# Designing a minibinder against dTDP-4-dehydrorhamnose 3,5-epimerase

A tyrosine marks one end of the binding site on bacterial dTDP-4-dehydrorhamnose 3,5-epimerase. It caps a target strand that our 79-residue minibinder pairs with, while a binder helix lies alongside. All structures here are computed, and the effects on binding are estimates that no experiment has checked.

Target: MRFHQDDRGVRYCDIFPEIGKGDINVTIVYPGTIAAWHRHQKQDDYQIVVKGALKIGVCDKPKSEGGTVRWYFSSERSAKDGPIHIPAGMWHGSYNFTNEPAVLIYHITNKWDGTDEERMSIEDMGFDWRREMK

Starting binder: SEYVKLIFRFNLNGDASKEQQQRIVEILAPLMEDLADNAPEPKKAVVVTVTLNPKDSPEETEKKMMKALDEALKKLKKQ

Predicted complex (target, then binder):
């Protein structure tokens, strides 16, 4: 995956590895919002932040069940490292810890049909989004 | 339980080429950045779905995306 900057701004080339499948979605995550936790059984997500910054969490199961979380910090400055891959079945979400809106673009590998989403509350999943990430 | 956000879904009609994927992102990113800077934060989730044809010209693609933006703004005003 490549990013290209020229006199028109930043260009995104070869961003998503599974060309020709699914849908491209865009969301704006507003300051202070924690949008978590959800998972999809039949789709992978490839997520990239093109404006602002987000903390993105990916985990297999609740902390009380022995789950572990991987934290990512994603921003327009880190976009050159490629999208964050979230495999089907993994719980995930995002947190805008900044004071400005963030723009998240994500490719899902199946067409969205409105039914393939499970949700779990932040409390039940058991991980602290506001704790310093290391 | 629902977090507040604004979602655009761009359904690809057929297989997307590398060039089409790049074109969609190049057109979409600055429009979404402008929307993020200028539109009010939604009180409830707003979802707008747009179907894009791989054979659409850059101008037709932009028109469809601008129509989706207008639809999102109308939904925001109803909140």
């Amino acid at each position: 995956m490549r990013f290209h900057q020229d006199d028109r701004g930043v260009r995104y080339c070869d961003i998503f590895p599974e060309i020709g499948k699914g849908d491209i979605n865009v969301t704006i995550v507003y300051p202070g919002t924690i949008a978590a936790w959800h998972r999809h059984q039949k789709q992978d997500d490839y997520q990239i932040v093109v404006k602002g910054a987000l903390k993105i969490g990916v985990c297999d199961k609740p902390k009380s069940e022995g789950g572990t979380v991987r934290w990512y910090f994603s921003s327009e400055r880190s976009a050159k490292d490629g999208p964050i891959h979230i495999p089907a079945g993994m719980w995930h979400g995002s947190y805008n810890f900044t004071n400005e809106p963030a723009v998240l673009i994500y490719h899902i590998t199946n067409k969205w049909d409105g039914t393939d989403e499970e949700r779990m509350s932040i409390e039940d999943m058991g991980f602290d989004w506001r704790r310093e990430m290391k | 339980s629902e977090y507040v956000k604004l979602i655009f879904r761009f359904n690809l009609n057929g297989d997307a080429s590398k060039e089409q994927q790049q074109r969609i992102v190049e057109i979409l990113a600055p429009l979404m950045e402008d929307l993020a800077d200028n539109a009010p934060e939604p009180k409830k989730a707003v979802v707008v779905t747009v179907t894009l044809n791989p054979k659409d010209s850059p101008e037709e693609t932009e028109k469809k995306m601008m129509k989706a933006l207008d639809e999102a703004l109308k939904k925001l005003k109803k909140q």

Replacements always refer to the binder. Each round is compared with the current lead, initially the starting design.

1. R9H changes a strand residue touching target N25 and W112, D15K a loop residue grazing target G20, and M32F a helix residue against target V26 and I28. Predicted affinity is much lower. The model cannot place this binder reliably, so contacts cannot identify a culprit.

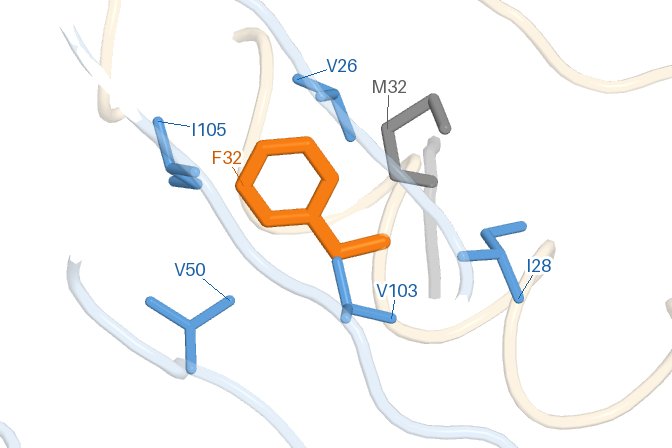
M32F near target V26, I28 and V103, with the old side chain gray, the new one orange and target residues blue. These views use one predicted model apiece and draw its polar contacts as dashes; only those that persist from model to model count as bonds in the text.

2. L6G and L28D replace leucines touching target I28 and V26, respectively, while E41M changes a loop residue beside target Y30. The variant has much lower predicted affinity and no dependable pose. Glycine probably loosens the strand, and aspartate would bring charge to a nonpolar surface.

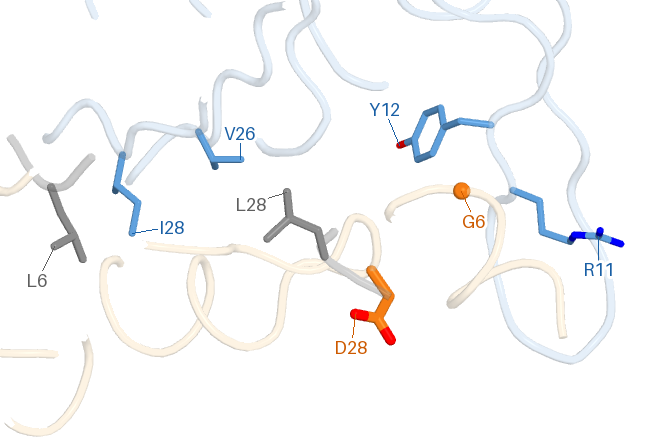
L6G and L28D, overlaid on the earlier pose, with target Y12, V26 and I28.

3. V4R alters a loop residue that only brushes target Y30. Predicted affinity is higher, making this the current lead. The backbone of R4 hydrogen-bonds to target T33 and the backbone of Y30, and binder K5 and I7 gain contacts. The strand pairing appears to extend.

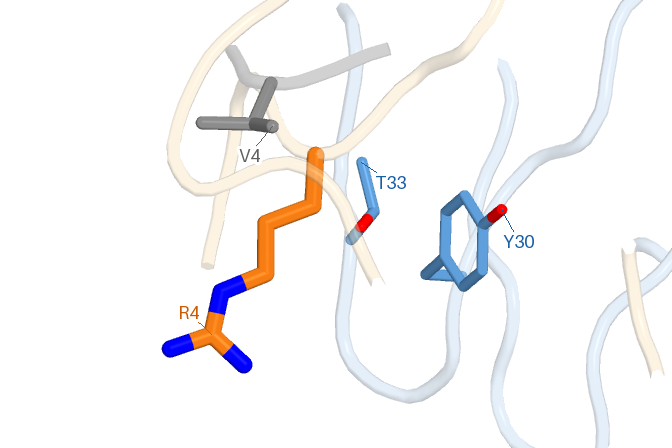
V4R beside target Y30 and T33.

4. Q21I replaces a helix glutamine hydrogen-bonded to the backbone of target I15 and F16. M32L changes the methionine contacting target V26, T27, I28 and V103. Together they give lower predicted affinity. The isoleucine touches target F16, I19 and I24 but cannot make those bonds, and the leucine misses T27 and I28. Either loss could matter.

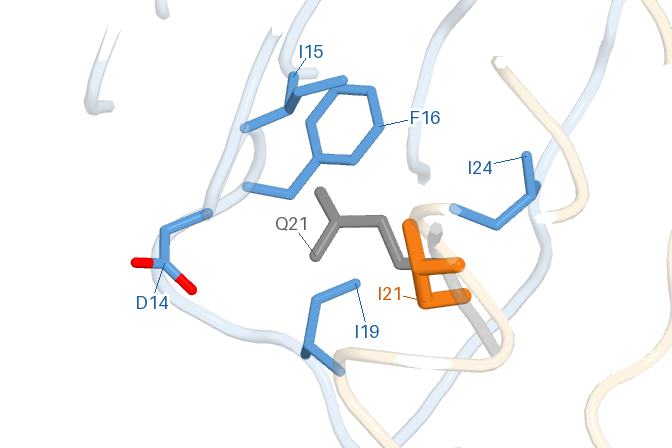
Q21I among target I15, F16, I19 and I24.

5. F10M changes a strand residue against target I24 and V26, E26Q a helix residue salt-bridged to target R11, and P42L a loop residue on target Y30. Predicted affinity comes out lower. M10 loses V26, Q26 bonds to the backbone of target Y12 instead, and L42 keeps its contact. The missing ring and salt bridge are both plausible causes.

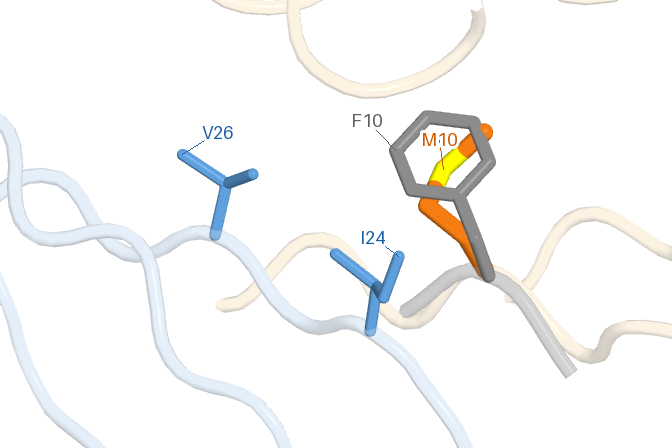
F10M with target I24 and V26.

6. K18E reverses the charge of a helix lysine salt-bridged to target D14. The result is lower predicted affinity. E18 rests against target I19 instead, probably repelled by the aspartate.

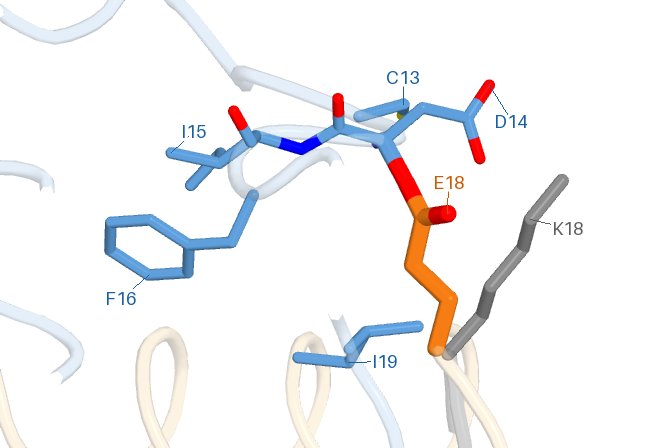
K18E near target D14 and I19.

7. R9H revisits the arginine contacting target D23, N25 and W112, while A29I enlarges a helix residue with no consistent target contact. Predicted affinity is much higher, and both enter the current lead. H9 retains W112 and a hydrogen bond to N25, and I29 reaches target Y12, V50 and I105. Filling that hydrophobic patch is the likely gain, though neither replacement is tested alone.

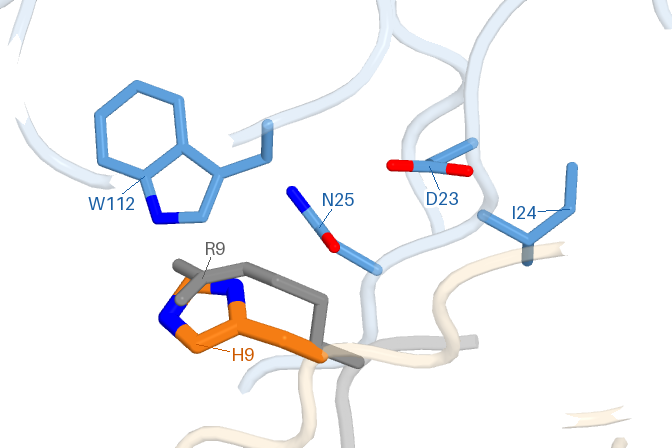
R9H with target D23, N25 and W112.

8. A39F and P42R change loop residues at target Y30, which the alanine skims and the proline leans on. This pair leaves predicted affinity much lower. F39 gains a backbone hydrogen bond to Y30, but R42 hardly reaches it. Losing the rigid proline or adding a bulky ring may disturb the loop.

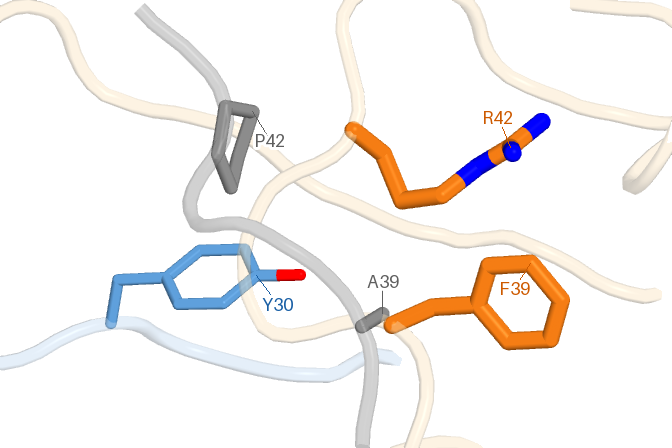
A39F and P42R around target Y30.

9. L6N replaces the strand leucine on target I28 and Y30, M32I the methionine on target V26, and D37Q the helix aspartate salt-bridged to target K51. Predicted affinity is much lower. The binder shifts: its F8 takes over backbone pairing with I28, and its R4 stops pairing with Y30. I32 gains contacts, while Q37 keeps only a hydrogen bond to K51. Leucine at position 6 may help hold the strand in register.

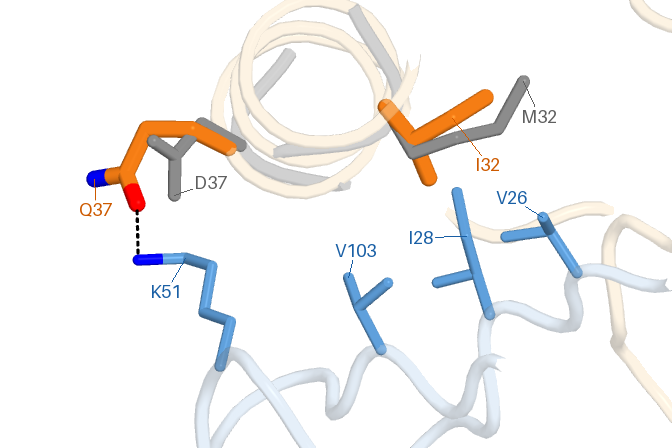
M32I and D37Q with target V26, I28, K51 and V103.

10. I7W changes a strand residue lightly touching target V26, T27 and Y106, and K18W replaces the lysine, now against target I19. Lower predicted affinity follows. W7 hydrogen-bonds to Y106 and W18 contacts target D14 and I19, but binder Q21 loses its bond to the backbone of target G20. These contacts do not clearly explain the decline.

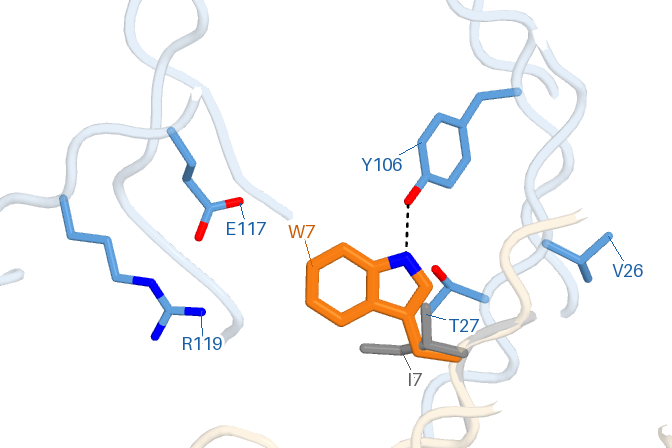
I7W near target V26, T27 and Y106.

11. K5V shortens a strand residue lying against target T27 and A35, F8W enlarges one paired with the backbone of target V26, and A16K changes a loop residue grazing target G20. The trio's predicted affinity is much lower. K16 forms a salt bridge with target D23, but V5 loses its packing, and binder W8 and R4 lose their backbone bonds. Disrupted strand pairing probably outweighs the new bridge.

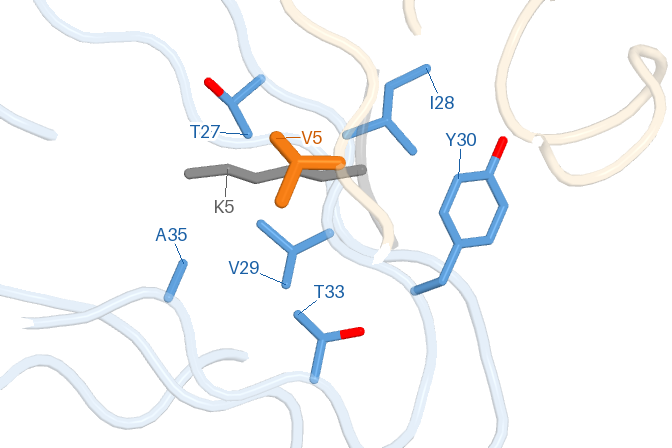
K5V with target T27, T33 and A35.

12. R4S replaces the arginine hydrogen-bonded to target Y30, P31 and T33, while N11L changes a strand residue just reaching target D23 and W112. Predicted affinity is essentially unchanged, so the current lead stays. L11 sits closer to both neighbors. S4 loses P31 but keeps the backbone bonds, suggesting that these matter more than arginine's charge.

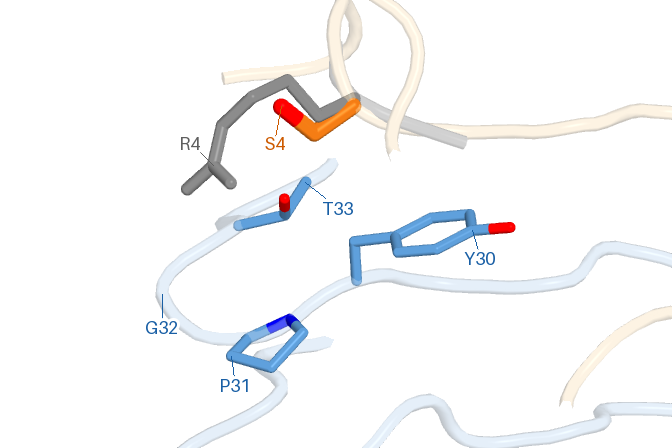
R4S beside target Y30, P31 and T33.

13. F10L changes the phenylalanine that pairs with the backbone of target I24 and rests on target V26. On its own, it makes predicted affinity much lower. L10 keeps the pairing, but its side chain meets I24 instead of V26, and binder L6 and H9 lose contacts. Leucine seems too small to replace the ring in this setting.

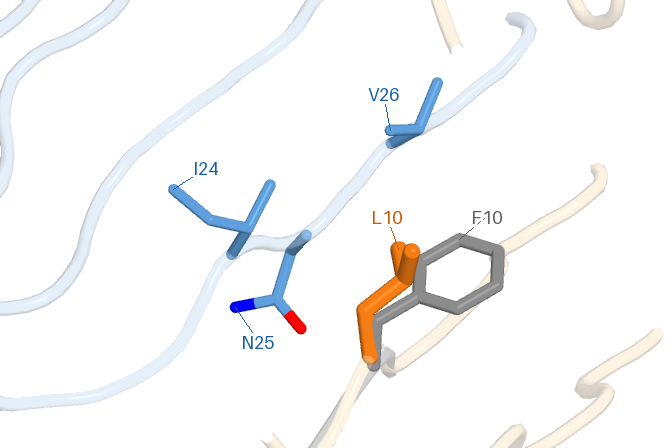
F10L with target I24, N25 and V26.

14. F8Y and F10V alter the strand residues paired with target V26 and I24, respectively. Predicted affinity is again much lower. Both backbone pairings survive, but V10 does not reach V26. Lost packing is a likely cause, and the tyrosine's hydroxyl may also be unwelcome.

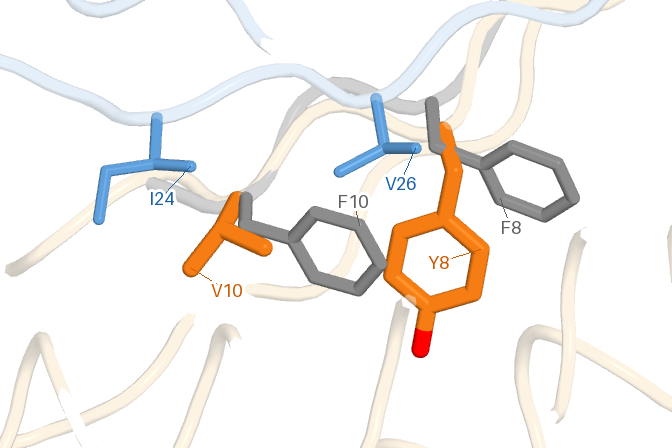
F8Y and F10V with target I24 and V26.

15. F10L returns alongside Q21R, at the glutamine touching target I19 and G20, and M32F, at the methionine on target V26. The combination has higher predicted affinity and becomes the current lead. L10 again meets target I24, R21 hydrogen-bonds to the backbone of target G22, and F32 covers V26. The new ring may compensate for the one removed, or the arginine may supply the gain. Since M32F also appears in round 1, its value may depend on context.

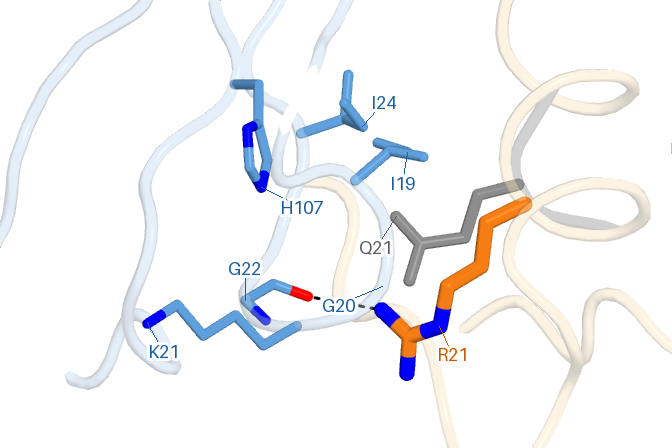
Q21R near target I19, G20 and G22.

16. S1V changes a terminal residue without a steady contact, F8L the strand residue paired with target V26, and L35R a helix leucine against target I28. Much lower predicted affinity results. V1 stays uninvolved and L8 keeps its pairing, but R35 has no lasting target contact. Uncovering I28 probably hurts, as may losing the ring at position 8.

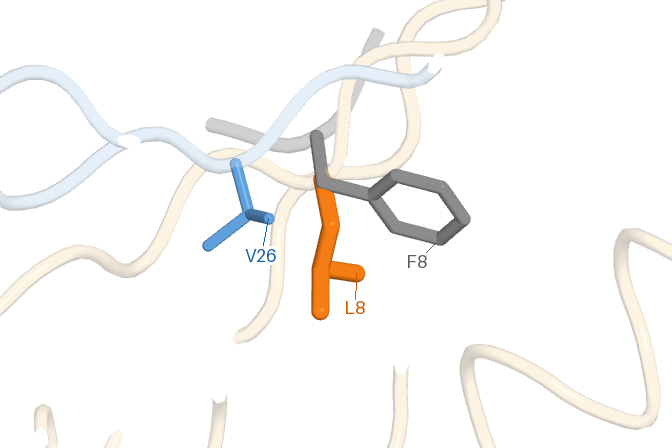
F8L beside target V26.

The best design comes from round 15 and carries V4R, R9H, F10L, Q21R, A29I and M32F. Its modeled interface is confident, and its predicted affinity is much higher than the starting design's.

Final binder: SEYRKLIFHLNLNGDASKEQRQRIVEILIPLFEDLADNAPEPKKAVVVTVTLNPKDSPEETEKKMMKALDEALKKLKKQ

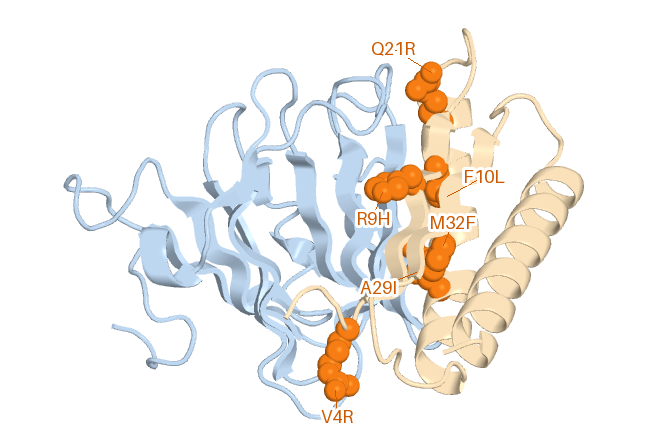
The final complex, with the target pale blue, the binder pale orange and side chains that differ from the start as orange spheres.

The predictions favor a binder whose positions 4, 6, 8 and 10 pair through the backbone with target Y30, I28, V26 and I24. Position 4 accepts arginine or, alongside N11L, serine. Hydrophobic binder residues L6, F8, I29, F32 and L35 accompany this pairing, with I29 reaching target Y12 and V50. Around the edges, the favored binder has K5 along the target strand, H9 bonded to target N25, R21 reaching the loop at target G22, D37 opposite target K51, and P42 against target Y30.

The models argue against an acidic residue at binder position 18 and against shrinking F10 without compensating changes. Less certainly, because these replacements come in groups, they disfavor glycine or asparagine at position 6, charges at 28 or 35, and losing the phenylalanine at 8.